# Shaping a minibinder against an Amycolatopsis oxidoreductase

The target is a PPOX class F420-dependent oxidoreductase from Amycolatopsis.

Target sequence: MAKNPTPRTLDEAALSAFIAEHTFGALATLKRDGRPHLSTVVYTWDPEAREIRISTTEERLKVKQLRNNPTASLYVSSADHWKFAVVEGKAELSEVTRTPDDGDRLYITLRAEKLYGTALDIA

Starting binder: NSPLDRLVNYIERIVRFLYKRGGRKAIEFILRNLEPFVRIVLEYMRGKGLEFPEELVERIFLVIMLDYLYDELMEEEEEEEEEEEEEEEEEQ

Predicted structure:
Amino acid sequence: MAKNPTPRTLDEAALSAFIAEHTFGALATLKRDGRPHLSTVVYTWDPEAREIRISTTEERLKVKQLRNNPTASLYVSSADHWKFAVVEGKAELSEVTRTPDDGDRLYITLRAEKLYGTALDIA
Amino acid sequence: NSPLDRLVNYIERIVRFLYKRGGRKAIEFILRNLEPFVRIVLEYMRGKGLEFPEELVERIFLVIMLDYLYDELMEEEEEEEEEEEEEEEEEQ
Repeated sequence: MAKNPTPRTLDEAALSAFIAEHTFGALATLKRDGRPHLSTVVYTWDPEAREIRISTTEERLKVKQLRNNPTASLYVSSADHWKFAVVEGKAELSEVTRTPDDGDRLYITLRAEKLYGTALDIA
Repeated sequence: NSPLDRLVNYIERIVRFLYKRGGRKAIEFILRNLEPFVRIVLEYMRGKGLEFPEELVERIFLVIMLDYLYDELMEEEEEEEEEEEEEEEEEQ
């Protein structure tokens, strides 16, 4: 057990495992004027594809923003904020799926062009 | 579709259905009756062979509902900014 914790960068395997252990993250998208829009999302992670997937509907602001500018980042943090990961890339939007009950549903897929994060282990 | 996707989709189906009919009042109604709504979701998912923690279902409800309210706020701010810009251009 470390008495004087030091910061460390996380390698790919540690980042992938950390992202897979979590369910919620902060998604950053861009408004038309370039200011960030931040929203809490529920996501899944595919470690082989290195992709985030978010189920949503086409009328959400984040979706409208991604149609205009696909640049996005997802921030995932431990509850104590000492460990985090970021998935950075360009988002892709699926075809809209219509059902009798749901209407205009789609998926956001964010493939990791850059994956990074750090930790500070607190005893 | 993953089990988590199926959960999110079902919860949002409930929220979206009510929100389209009652707007913010639908959100207030769900919040005041969150326990029964969570129970409905848990029972539906059990019928599909899926188990989820009650807390996870509650958190997903809250995230979706707040996203809907937040979008309304952000759209109102964008409309106000556009009106101010148009008025300034017309005065020039």

All structures and effects on binding here are computed, not measured.

## Helix 1 and the surface around target F24

How does N9L look for predicted binding? Poor: it deteriorates, and the start remains the working design. In the binder's helix 1, N9 hydrogen-bonds to target strand residues S55, R105 and Y107. Leucine still rests against R105 but cannot make those bonds, which probably explains the loss.

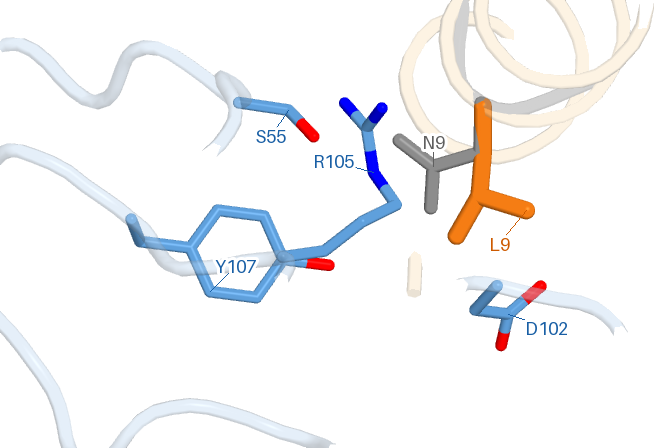
N9L near target S55, D102, R105 and Y107, with the old side chain gray, the new one orange and target residues blue. In every panel, a dashed line is a polar contact in that particular model; the description keeps to bonds found in a majority of the models.

Does I60F make a better or a worse binder? A worse one, by prediction, so I60 stays. Both side chains reach from helix 3 to target F24 and V42, but with phenylalanine, binder L4 loses touch with target T23 and V42. The larger ring may crowd this shared hydrophobic patch.

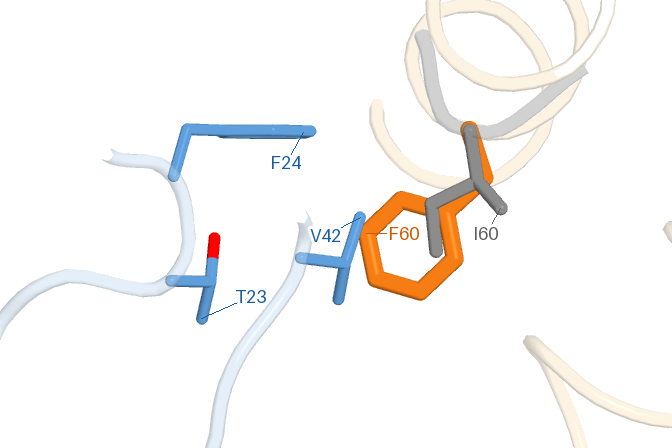
I60F with target T23, F24 and V42.

Is R59H a help or a liability? Neither: predicted binding is comparable, and the swap is left out. Histidine lies against target F24 as arginine did, suggesting that this helix 3 position supplies surface contact more than charge.

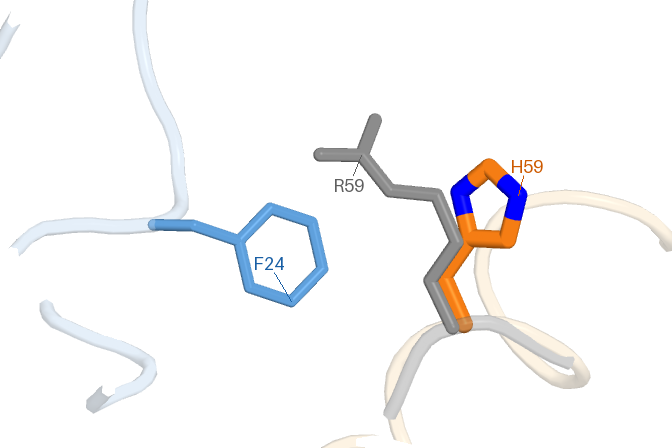
R59H beside target F24.

What is the outlook for D5W? Unremarkable, with modelled binding about the same, so D5 stays. In helix 1, aspartate forms a salt bridge with target R53. Tryptophan instead spreads over target V42, Y43, T44, R53, I54, S55 and Y107, and hydrogen-bonds to T44. Meanwhile, binder L4 loses target T44 and binder I60 loses target V42. The gains and losses may cancel.

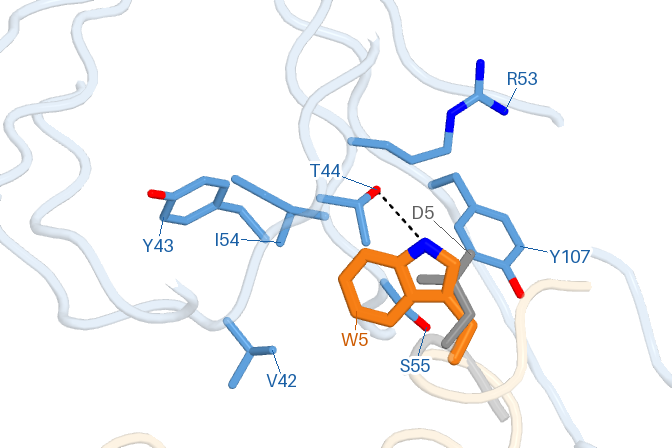
D5W among target V42, Y43, T44, R53, I54, S55 and Y107.

## Helix 3 around target H37, R60 and L61

Would you expect a better or a worse binder from Y68H? The prediction is worse, and Y68 remains. Either ring leans against R60 in a target loop, yet the swap costs binder E12 its salt bridge with target R105, and binder I60 its contact with target V42. The smaller ring may seat the binder differently, although the local contact does not explain the result.

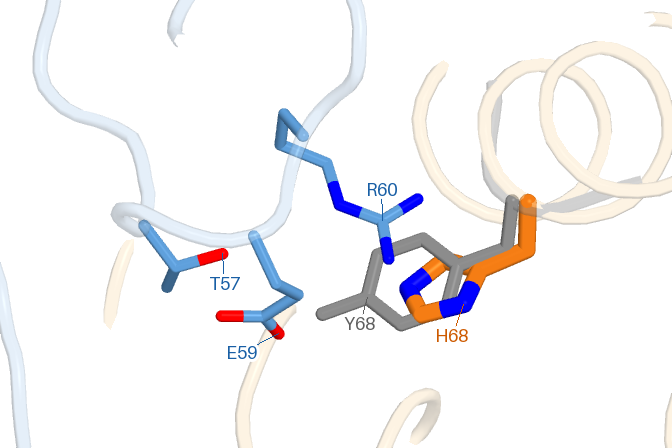
Y68H near target T57, E59 and R60.

Does Y70H help or hinder? Neither, in this prediction, and it is not adopted. Tyrosine rests against target H37, whereas histidine only grazes H37 and L38. This design appears to tolerate the looser contact.

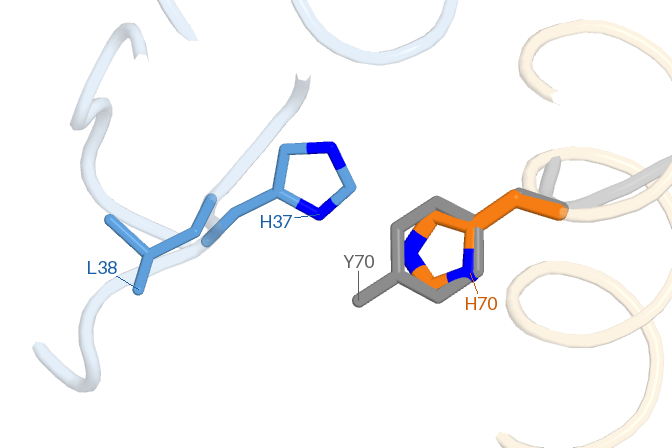
Y70H beside target H37 and L38.

How does D71W fare? Very poorly: predicted binding falls sharply, so D71 stays. The aspartate forms a salt bridge with target R60, touches L61 and hydrogen-bonds to its backbone. Tryptophan contacts target E59 and L61, bonding to the E59 backbone instead.

Nearby, binder D67 takes up a salt bridge with R60, binder Y70 gains a hydrogen bond to H37, and binder E75 loses L61. The new contacts apparently cannot replace a small acid that serves both a positive side chain and the backbone next to it.

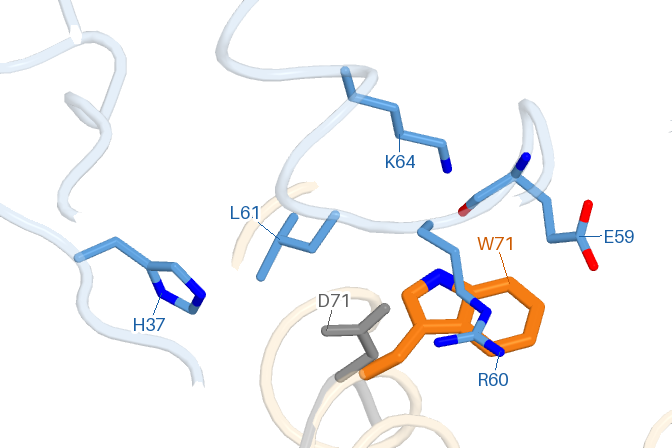
D71W with target H37, E59, R60, L61 and K64.

Is the binder better or worse with M74H? Better, by prediction, and this becomes the working design. Methionine lies against target L61, which histidine only brushes. Farther along helix 3, however, binder E78 now meets L61, while E81 and E82 reach target D33 and R32, respectively. The benefit may come from how the end of the helix settles, more than from histidine's own contact.

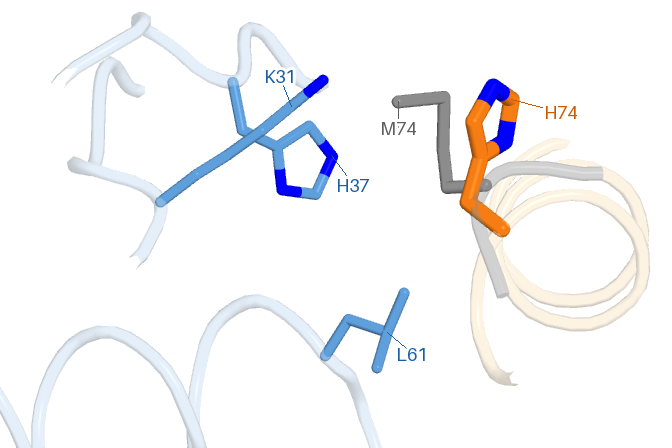
M74H near target K31, H37 and L61.

## The two ends of the binder

Is E85Q an asset or a liability? It is predicted to be neutral and is set aside. Late in helix 3, glutamate's salt bridge with target R32 becomes a hydrogen bond from glutamine. A polar partner seems sufficient here.

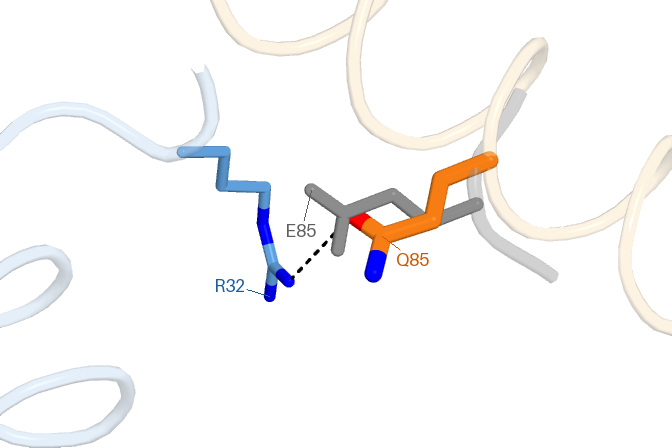
E85Q beside target R32.

How does S2T look? Unremarkable: expected binding holds level, and S2 stays. In the binder's opening loop, both residues only skim target T44, so the added methyl group probably has little to engage.

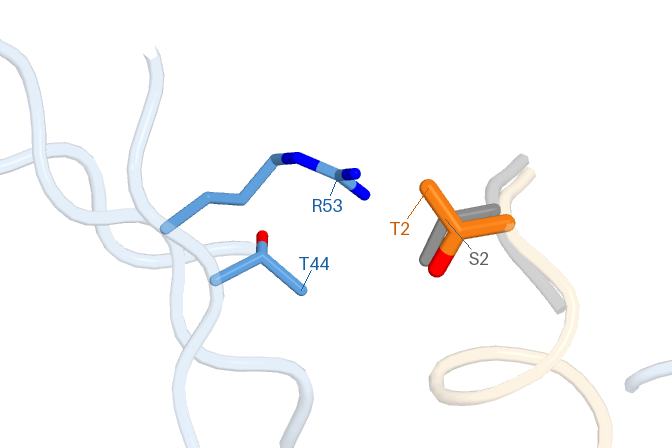
S2T near target T44 and R53.

Does D5E yield a better or a worse binder? A better one, as modelled, and the working design now carries D5E/M74H. Glutamate preserves the salt bridge to target R53 and also lies against that residue. Binder E12 gains contact with target T57, although binder E75 loses its salt bridge with target K64, and binder E81 parts from target D33. Compared with tryptophan earlier, glutamate may benefit from adding contact while keeping the charge pair.

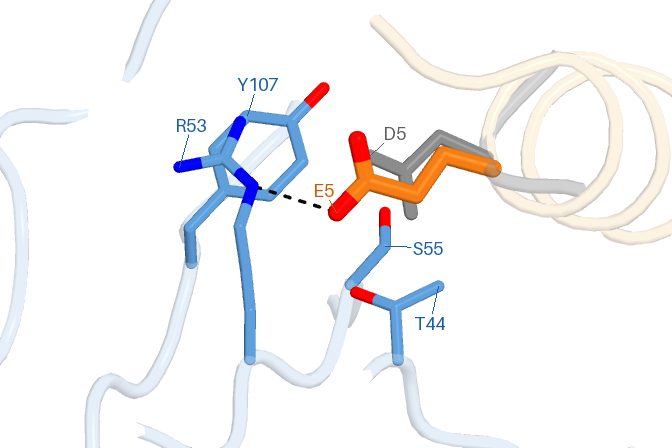
D5E with target T44, R53, S55 and Y107.

## Helices 2 and 3 along the target's loops

Does E75R improve matters, or is it a liability? Neither: predicted binding is similar, and E75 is retained. By now this helix 3 glutamate has no lasting target contact, so there is little to lose. Arginine brings positive charge near target R60, without an evident penalty.

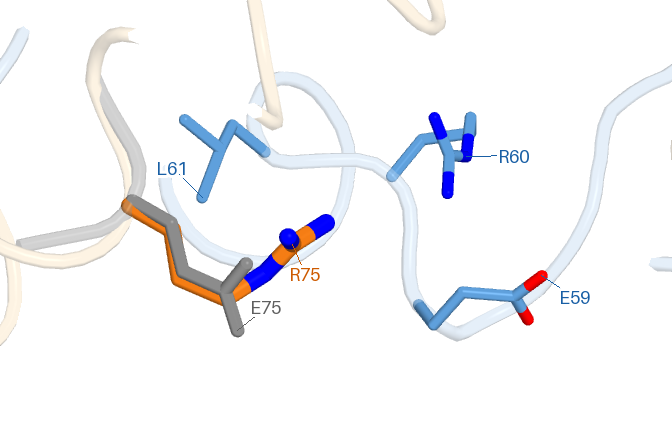
E75R near target E59, R60 and L61.

How does Y70H look in the current working design? Poor: predicted binding deteriorates, so tyrosine stays. Its contact with target H37 disappears, and histidine finds no stable partner. Binder E12 also loses target T57 and binder E81 loses target R32, though binder I60 regains target V42 and binder E77 moves away from the like-charged target D33. The same swap was neutral before M74H and D5E, so its cost seems to depend on the surrounding design.

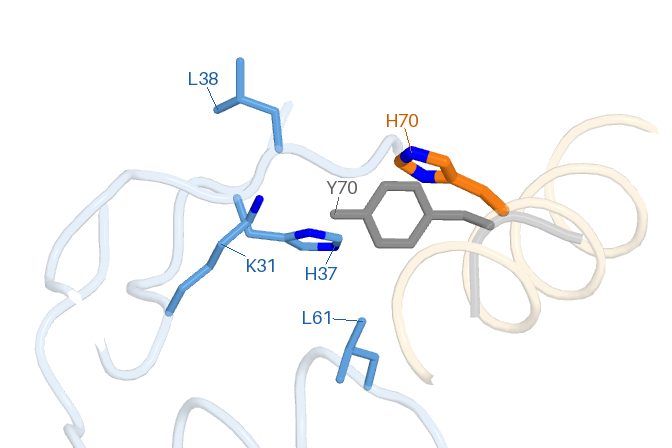
Y70H with target K31, H37, L38 and L61.

Will Y44L give a better or a worse binder? The calculation says worse, and the swap is dropped. In helix 2, tyrosine only grazes target D101, and leucine makes no sustained contact. The clearer losses lie elsewhere: hydrogen bonds from binder N1 to target R53 and D102, and from binder N9 to D102. Y44 may help position the binder's first turns.

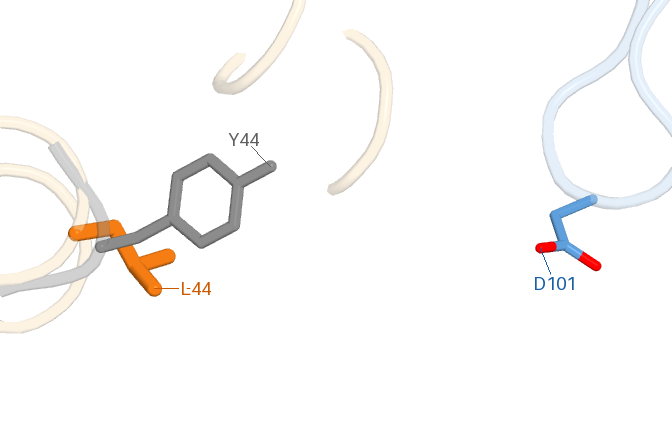
Y44L near target D101.

Is E77L a benefit or a liability? A predicted liability, so E77 stays. This helix 3 glutamate forms a salt bridge with target K31, despite sitting near the negative D33. Leucine holds on to neither. Binder E12, E78 and E81 also lose their contacts with target T57, L61 and R32, respectively. Binder H74 gains target H37 and L61, and binder E75 pairs with target K64, but these apparently do not compensate. The K31 bridge may help hold this stretch in place.

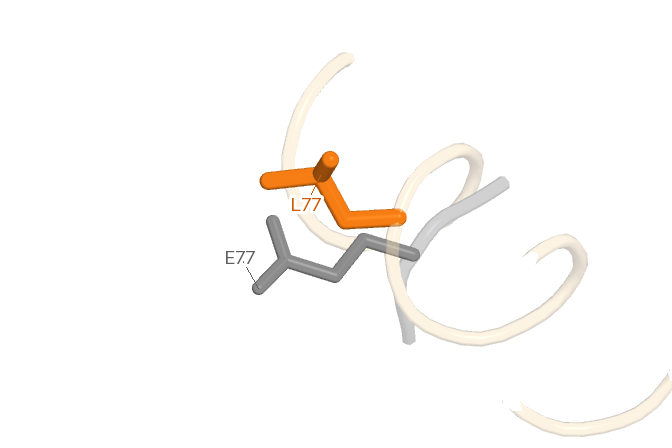
E77L, with the old binder laid onto the new pose and no target residue close enough to be drawn.

What does E85Q do for this working design? Little: predicted binding is again comparable, and E85 remains. Glutamate both touches target R32 and forms a salt bridge with it, while glutamine offers a hydrogen bond. New salt bridges from binder K48 to target D101 and from binder E75 to target K64 may offset any loss.

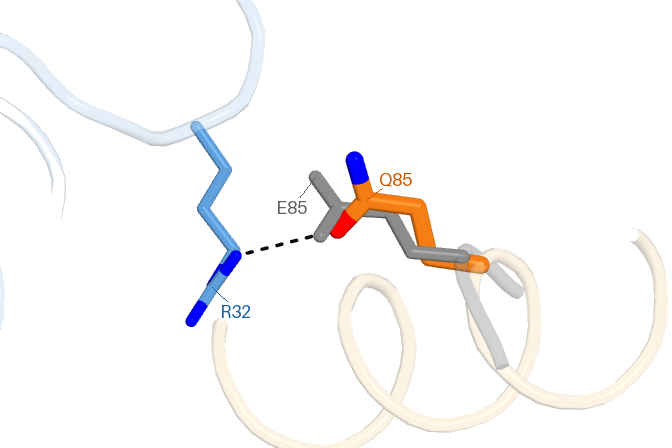
E85Q beside target R32.

## The whole interface

The best design carries D5E/M74H. It is predicted to bind far better than the start, and its modelled interface is a confident one.

Final binder: NSPLERLVNYIERIVRFLYKRGGRKAIEFILRNLEPFVRIVLEYMRGKGLEFPEELVERIFLVIMLDYLYDELHEEEEEEEEEEEEEEEEEQ

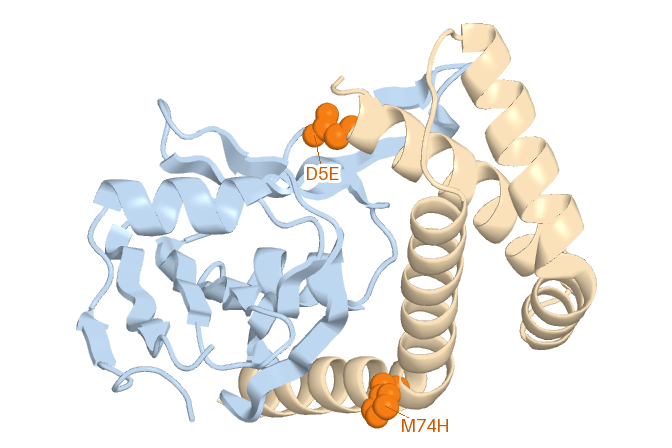
The final complex, with the target pale blue, the binder pale orange and the changed side chains as orange spheres.

At the start of the binder, the predictions favor polar side chains matched to the target's strands and loops. Binder E5 pairs with target R53, and N9 hydrogen-bonds to target S55, D102, R105 and Y107. Binder N1, E12, R13 and R16 extend this network, though none was varied.

The hydrophobic patch formed by target F24 and V42 is covered by binder L4, V8, L56, I60 and V63, with isoleucine favored over phenylalanine at 60. Farther along helix 3, the predictions favor D71 against target R60 and the L61 backbone, and E77 against target K31. They also prefer tyrosine at binder positions 44, 68 and, in the final design, 70. Histidine is favored over methionine at 74, probably through indirect effects.

Binder positions 2, 59, 75 and 85 tolerate the swaps tried. The predictions argue against leucine in place of N9 or E77, and most strongly against tryptophan in place of D71.